Scientist: The target is a DUF2505 domain-containing protein from Nocardioides.

Target sequence: MLWSDDLPSDMMSAMKFHKEIRFTGDLDTVFAMLTDKAFREKVAETAGADTWQVTVEERGDGVQAVVDTSQSTAGFPGPAVKVLGSHFDIHQEEDWTSRTEGTMLVTIPGKPGTVRGTVTLRQDGSEVVQTIDADIKVSIPLVGGKIEKLIGSAVGSVLKTQQSVGADWLAG

Starting antibody Fv, numbered sequentially along each chain: VH: EVQLQQSGAELVRPGASVKLSCTASGFSITDYEMHWVKQRPEQGLEWIGRINTKDGDIRYAPKFQDKATITADTSSNTAYLQLSSLTSEDTAVYYCTRELVGTQFYFDYWGQGTTLTVSS VL: DIQMTQTTSSLSASLGDRVTISCRASQDILDFLNWYQQKPDGTVKLLIYYAKRLESGVPSRFSGSGSGTDYSLTISNLEQEDIATYFCQQAYWYPYTFGGGTKLEIK

Computed backbone of the complex, before any changes:
Amino acid sequence: MLWSDDLPSDMMSAMKFHKEIRFTGDLDTVFAMLTDKAFREKVAETAGADTWQVTVEERGDGVQAVVDTSQSTAGFPGPAVKVLGSHFDIHQEEDWTSRTEGTMLVTIPGKPGTVRGTVTLRQDGSEVVQTIDADIKVSIPLVGGKIEKLIGSAVGSVLKTQQSVGADWLAG
Amino acid sequence: EVQLQQSGAELVRPGASVKLSCTASGFSITDYEMHWVKQRPEQGLEWIGRINTKDGDIRYAPKFQDKATITADTSSNTAYLQLSSLTSEDTAVYYCTRELVGTQFYFDYWGQGTTLTVSS
Amino acid sequence: DIQMTQTTSSLSASLGDRVTISCRASQDILDFLNWYQQKPDGTVKLLIYYAKRLESGVPSRFSGSGSGTDYSLTISNLEQEDIATYFCQQAYWYPYTFGGGTKLEIK
């Protein structure tokens, strides 16, 4: 740990993140896709992961999806390379308590950085809107906010990939 | 007291190799990335590359990929820059400098520089 | 590679003057921009990091400004010991790159 837990919390602010993505279809069909192991594997592959492991388990009336990926920092900005190393793992948990509401947690094992928030689905005419509302927190003095912005851009990019893969999945 | 003590001036012939050293005191190089920077007479600074001795990651600027070899010896707290197939273009002052692993994105301390002269 | 441009290679000013040295990056570097001073004897010191943060022990007459692609170093109340070459450097993308330098002379 290169920083201390005794730093004041107001020196380590979190960044708010909000993104909506859309899929043509009904809510049950989109939810089934989002909790389908093969779909999540295709998103990981398309987003550039080197390896992936996806588990989907029913929990009462809900579903837990866990996505573990690894990838290289080749082609990443220098600050990301220095924080993440040459390779890094991503651990993502999604806990859906219903077909419309869930929570998400993304961590990078052994590294400073979390994305924590909610994922929701709503029907909007012929489309389903997936909304992600999250806090991105990187506890690195002075530059944590800049790194949080980089993470936000990366999360946004993965969500665009998910939307694209979902469009293909649902069409075919 | 932080110090980066670089080896003395070198006068070498074209085609030879040279190994420059940078010995740290007041800190452990295992906590830092050790970087090398080239400055030719009346020219700007050029980043050569760096070594992270904790995870073994080494990175070079593309221009120096086939010219430079960066190594470190943690037991002597020393970083090294080896330059091969020397030409007059390698005549320069070479600086070592440091960045704290994972948290700093600036060079907070620089060695005094080593002058290398490649004489034809 | 990110090009760092200091359009003024040499600058002449009088004691007590306020001088501004410009640095432009070829793309947004998110304030991962540092300024170094190289004295005539070759000694290099960090002045400003992350565009605006003053390094410990550096006189307060030095300040940094800018964001995105355009950055500046300002020296107020110029003193004799400020005779040096000033380099900007980006730490955002490998390879790290420096501006060409601005040599400051006192007339």

The structures and outcomes here are all computed predictions, not measurements.

Say we engineered aspartate in place of VH Gln104, whose backbone hydrogen-bonds to target Lys82. Gain, loss, or no real change in binding?

Colleague: A predicted loss, so we keep the starting design. The variant cannot be placed reliably on the target, which leaves no contacts to explain why.

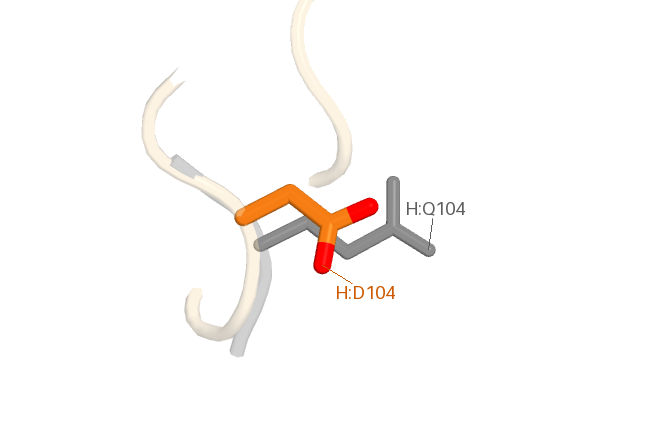
Aspartate in place of VH Gln104, with no target residue near enough to draw; close-ups show old side chains gray, new ones orange and target residues blue. Throughout, dashed lines are the polar contacts of just the one model drawn; the text counts only contacts that most of the models share.

Scientist: VH Phe105 rests against target Pro79, Lys82 and Val143. VL Tyr92 touches target Pro77, Pro79 and Leu150, and bonds backbone to backbone with Gly78. With methionine in place of Phe105 and leucine in place of Tyr92, is binding tightened or loosened?

Colleague: Tightened, the prediction suggests, and this becomes the working design. Leucine keeps the tyrosine's contacts, while methionine trades target Val143 for Gly78. VH Asp57 now meets target Ser86, and VH Arg59 hydrogen-bonds to target Thr73. Flexible nonpolar side chains may settle around the proline better than rings, though neither edit can take sole credit.

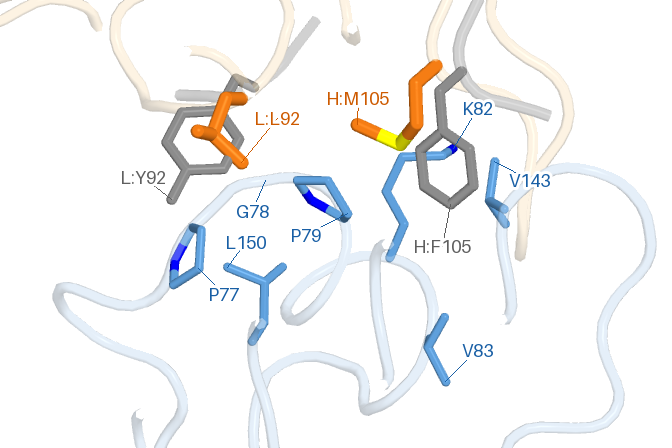
VH methionine 105 and VL leucine 92 by target Pro77, Gly78, Pro79 and Lys82.

Scientist: VH Val101 grazes target Lys82, VL Asp31 forms a salt bridge with target Lys146, and VL Ala91 grazes target Pro79. If we introduced isoleucine, glutamate and tyrosine in their respective places, should we expect improvement?

Colleague: Yes, improvement expected, and all three join the working design. Isoleucine still only grazes, glutamate keeps the bridge, and tyrosine lies against Pro79, perhaps filling space alanine leaves empty. VH Asp55 also gains a hydrogen bond to target Ser86.

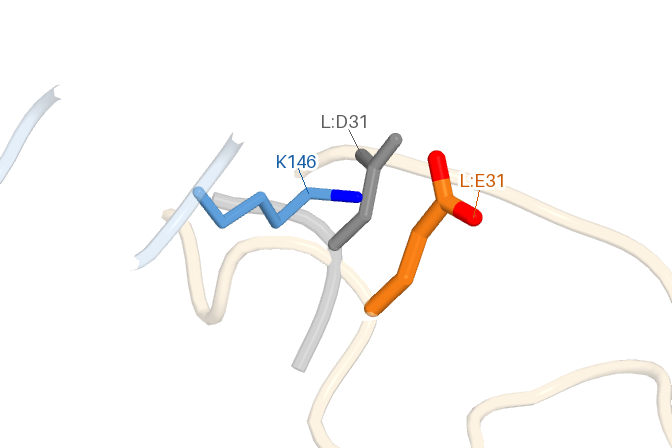
Glutamate in place of VL Asp31, beside target Lys146.

Scientist: VL Tyr50 touches target Leu142 and Val143, and hydrogen-bonds to Lys146 and the Leu142 backbone. Gain, loss or no change from isoleucine in its place?

Colleague: A predicted gain, carried into the working design. Isoleucine gives up both hydrogen bonds but keeps both nonpolar contacts, and the VH Gly102 backbone gains a bond to target Lys82. This greasy patch seems to value fit over polar bonds.

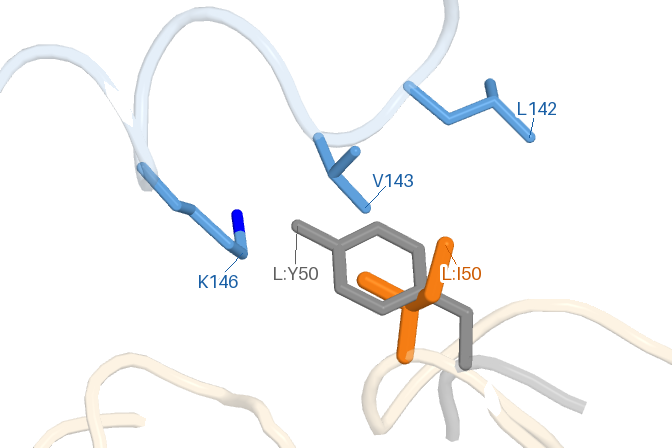
Isoleucine in place of VL Tyr50, near target Leu142, Val143 and Lys146.

Scientist: VH Arg59 hydrogen-bonds to target Thr73, including its backbone, and leans on Val81. Say we engineered tyrosine in its place. Gain, loss, or no real change?

Colleague: A large predicted loss. Tyrosine makes no lasting contact, and the bond from VH Gly102 goes too. A rigid ring probably cannot match arginine's reach and multiple hydrogen-bond donors.

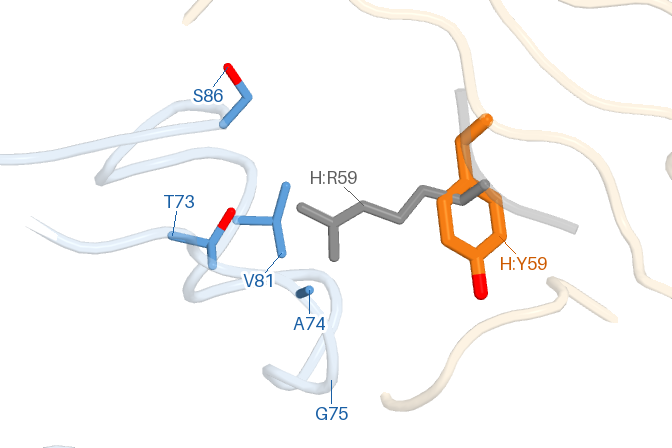
Tyrosine in place of VH Arg59, near target Thr73 and Val81.

Scientist: Take tyrosine in place of VH Arg59 again, plus asparagine in place of VH Thr103, which touches target Ile140, and phenylalanine in place of VL Arg53, which touches target Leu142. Is binding tightened or loosened?

Colleague: Loosened, going by the prediction. Asparagine and phenylalanine keep those contacts, but tyrosine again finds no partner. The drop is smaller than with tyrosine alone, so the other edits may compensate partly.

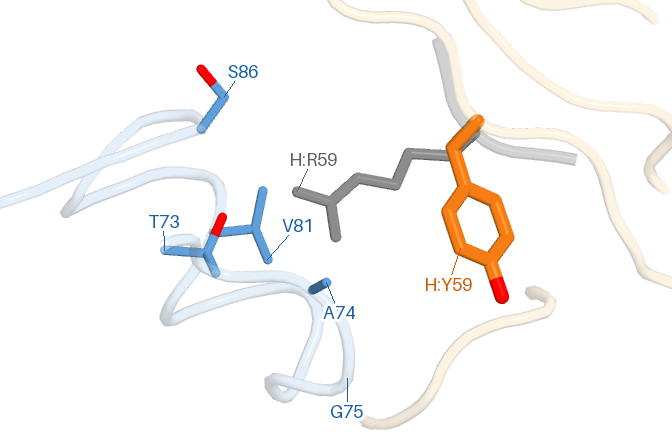
Tyrosine in place of VH Arg59, one of this variant's edits, near target Thr73 and Val81.

Scientist: VH Asp55 bonds to target Ser86, the VH Leu100 backbone bonds to target Lys82, and VL Trp93 lies against target Phe76 and Pro77. If we introduced alanine, glutamate and arginine in their respective places, should we expect improvement?

Colleague: No, expect a steep decline. Glutamate keeps the backbone bond, but alanine loses Ser86, arginine only skims target Gly75 and Gly78, and VH Arg59 lets go. Putting a charge where a ring covers nonpolar residues is plausibly costly, though the blame cannot be apportioned.

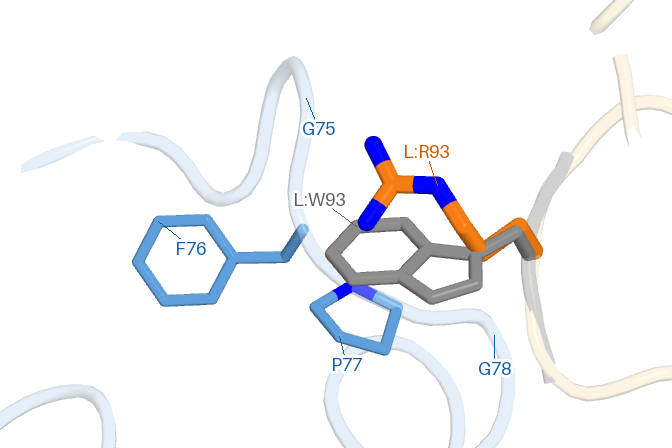
Arginine in place of VL Trp93, by the target loop from Gly75 to Gly78.

Scientist: VL Leu92 touches target Pro79 and Leu150 and shares a backbone bond with Gly78. VL Tyr94 touches target Gly78 and Val81. Gain, loss or no change from proline in place of Leu92 and leucine in place of Tyr94?

Colleague: A large predicted loss, with no trustworthy binding geometry. Proline lacks an amide hydrogen and restricts the loop, so it could upset the backbone bond, but losing the tyrosine may matter too.

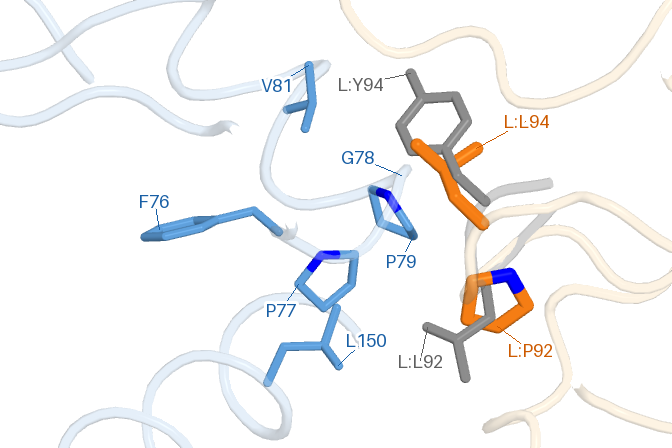
VL proline 92 and leucine 94 near target Gly78, Pro79, Val81 and Leu150.

Scientist: Say we engineered threonine in place of VH Ser28, which has no consistent target contact, and glutamate in place of VH Asp55, the partner of target Ser86. Gain, loss, or no real change?

Colleague: No real change predicted, so the working design stays. Threonine remains out of contact. Glutamate bonds to Ser86, including its backbone, and touches target Gly85. Either acid appears to serve, and the extra contacts bring no evident benefit.

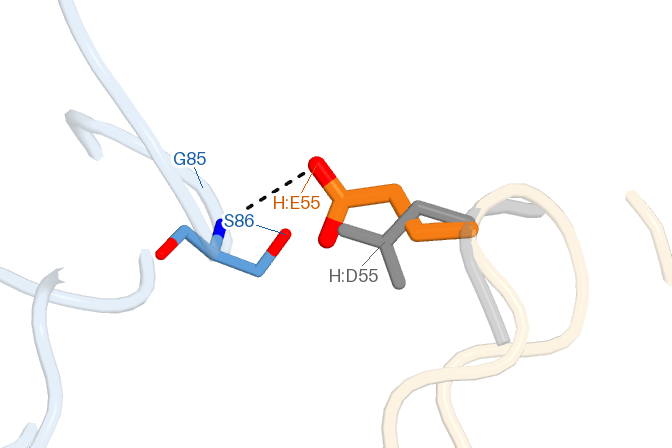
Glutamate in place of VH Asp55, beside target Gly85 and Ser86.

Scientist: In VL, Glu31 bridges to target Lys146, Tyr91 now only brushes target Gly78 and Pro79, and Leu92 contacts target Gly78, Pro79 and Leu150. With the original aspartate, alanine and tyrosine in their respective places, is binding tightened or loosened?

Colleague: Much loosened, by the look of the model. The salt bridge and the backbone bond to Gly78 survive, and alanine still brushes Pro79. Yet VH Asp55, Arg59 and Gly102 each lose a hydrogen bond, suggesting these VL residues together influence how VH sits.

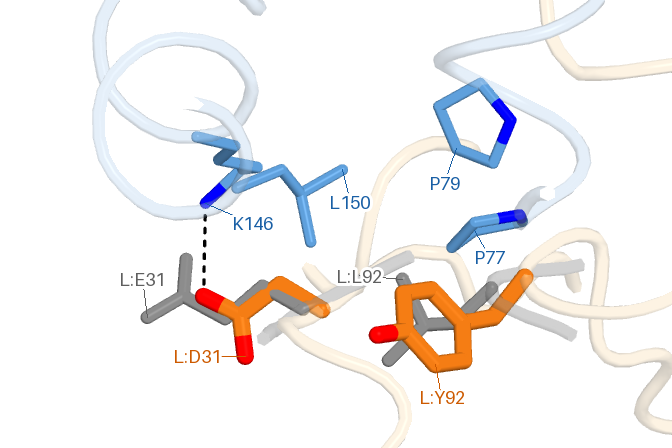
VL aspartate 31 and tyrosine 92 near target Pro77, Pro79, Lys146 and Leu150.

Scientist: If we introduced glutamate in place of VH Asp55, which bonds to target Ser86, and leucine in place of VH Arg59, which holds target Thr73 and Val81, should we expect improvement?

Colleague: No, expect a decline. Glutamate keeps the Ser86 bond, while leucine makes no stable contact. Since glutamate appears tolerated in the earlier variant, the likelier cause is leucine, whose side chain cannot hydrogen-bond.

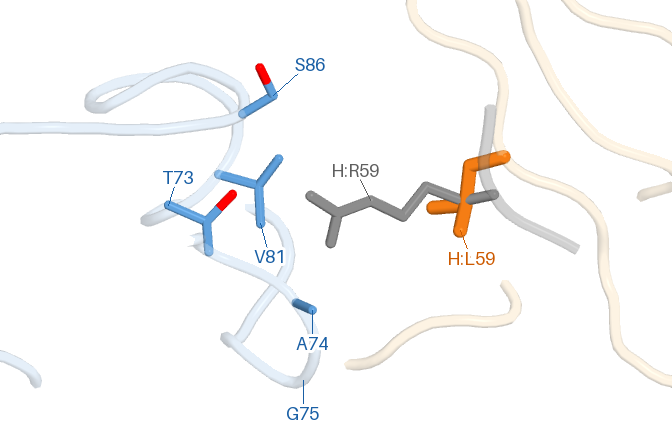
Leucine in place of VH Arg59, near target Thr73 and Val81.

Scientist: Gain, loss or no change from tyrosine in place of VH Asp55, giving up the acid facing target Ser86?

Colleague: A predicted loss. Tyrosine does not engage the target, and VH Arg59 loses Thr73 and Val81, as in the variant with alanine here. The acid may both accept the serine's hydrogen bond and help position the arginine.

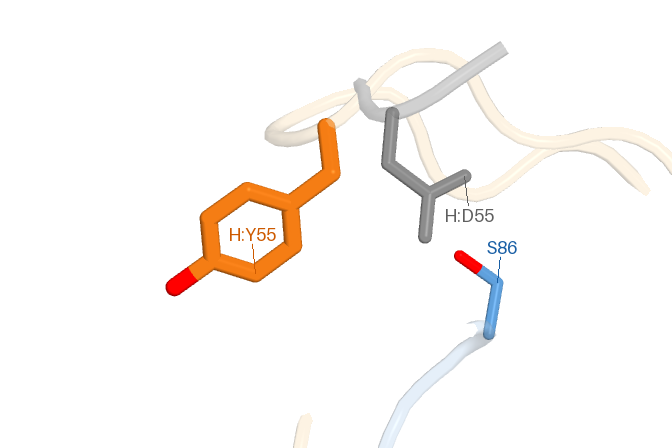
Tyrosine in place of VH Asp55, near target Ser86.

Scientist: Say we engineered alanine in place of VL Arg53, which rests on target Leu142. Gain, loss, or no real change?

Colleague: No real change predicted, and the edit is not kept. Alanine hardly reaches Leu142, so that contact seems dispensable, perhaps because VL Ile50 also covers the leucine.

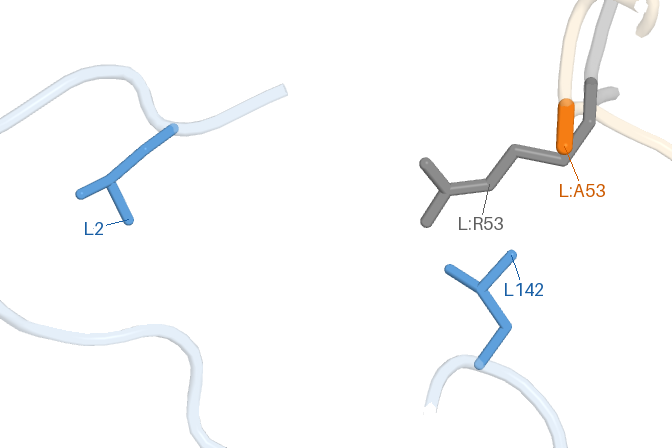
Alanine in place of VL Arg53, with target Leu2 and Leu142.

Scientist: VL Phe32 touches target Pro79, Val143 and Lys146. With isoleucine in its place, is binding tightened or loosened?

Colleague: Sharply loosened, in the prediction. Isoleucine keeps Pro79 and Lys146 but misses Val143. Despite some new contacts elsewhere, VH Glu33 loses its salt bridge to target Lys82 and VH Asp55 its hydrogen bond. The broad ring probably spans the two target helices in a way isoleucine cannot.

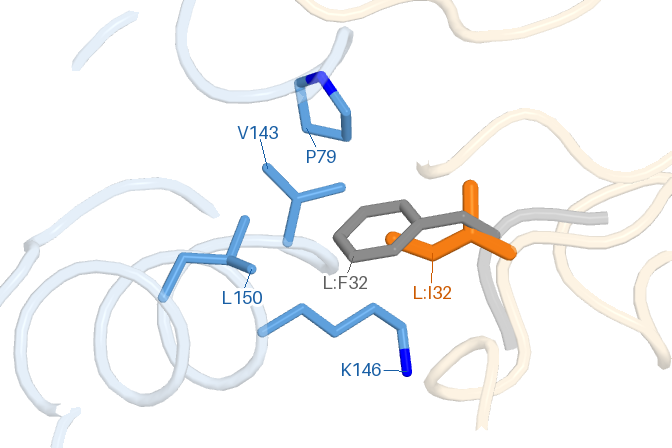
Isoleucine in place of VL Phe32, among target Pro79, Val143, Lys146 and Leu150.

Scientist: VL framework residue Tyr49 skims target Leu142, and VL Tyr91 skims target Gly78 and Pro79. If we introduced phenylalanine in place of Tyr49 and alanine in place of Tyr91, should we expect improvement?

Colleague: No, expect a decline. Both still make faint contact, but VL Ile50 leaves Leu142, and VH Arg59 and Gly102 each lose a bond. Those two bonds also vanish in the other variant restoring alanine 91, so Tyr91 may support the surrounding loops, although no variant isolates it.

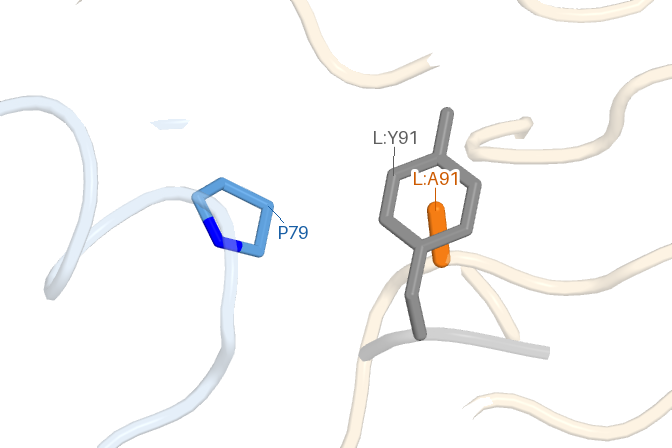
Alanine in place of VL Tyr91, near target Pro79.

Scientist: Which design comes out best overall?

Colleague: The working design, with VH Ile101 and Met105 and VL Glu31, Ile50, Tyr91 and Leu92. It is predicted to bind far better than the start, with a confidently modelled interface.

Its sequence: VH: EVQLQQSGAELVRPGASVKLSCTASGFSITDYEMHWVKQRPEQGLEWIGRINTKDGDIRYAPKFQDKATITADTSSNTAYLQLSSLTSEDTAVYYCTRELIGTQMYFDYWGQGTTLTVSS VL: DIQMTQTTSSLSASLGDRVTISCRASQDILEFLNWYQQKPDGTVKLLIYIAKRLESGVPSRFSGSGSGTDYSLTISNLEQEDIATYFCQQYLWYPYTFGGGTKLEIK

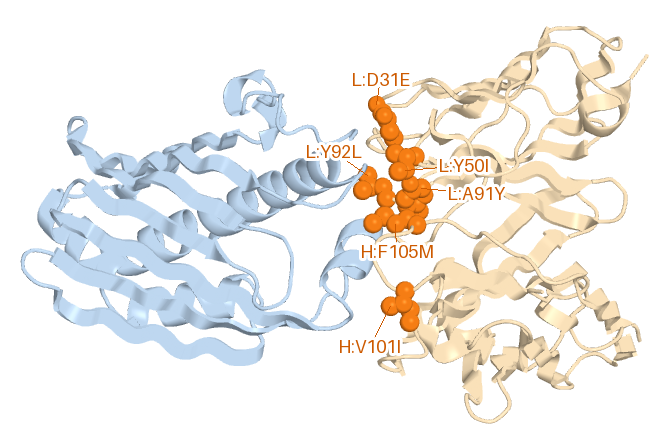
The final complex, target pale blue and binder pale orange, with side chains that differ from the start as orange spheres.

Scientist: What does this target want from a binder?

Colleague: The predictions favor nonpolar cover from target Phe76 to Val81 and around Leu142, Val143 and Leu150. That means rings at VL 32 and probably 91, 93 and 94, with aliphatic VL Ile50, VL Leu92 and VH Met105.

They also favor matched polar partners. Target Lys82 takes the acids VH Glu33 and Glu99 plus backbone bonds from VH 100, 102 and 104. Target Lys146 pairs with an acid at VL 31, Ser86 with an acid at VH 55, and Thr73 with VH Arg59.

The predictions argue against replacing that arginine with tyrosine or leucine, removing the acid at VH 55, swapping VL Phe32 for isoleucine, or putting aspartate at VH 104. Proline at VL 92 and arginine at VL 93 are also suspect, though each appears only alongside other edits.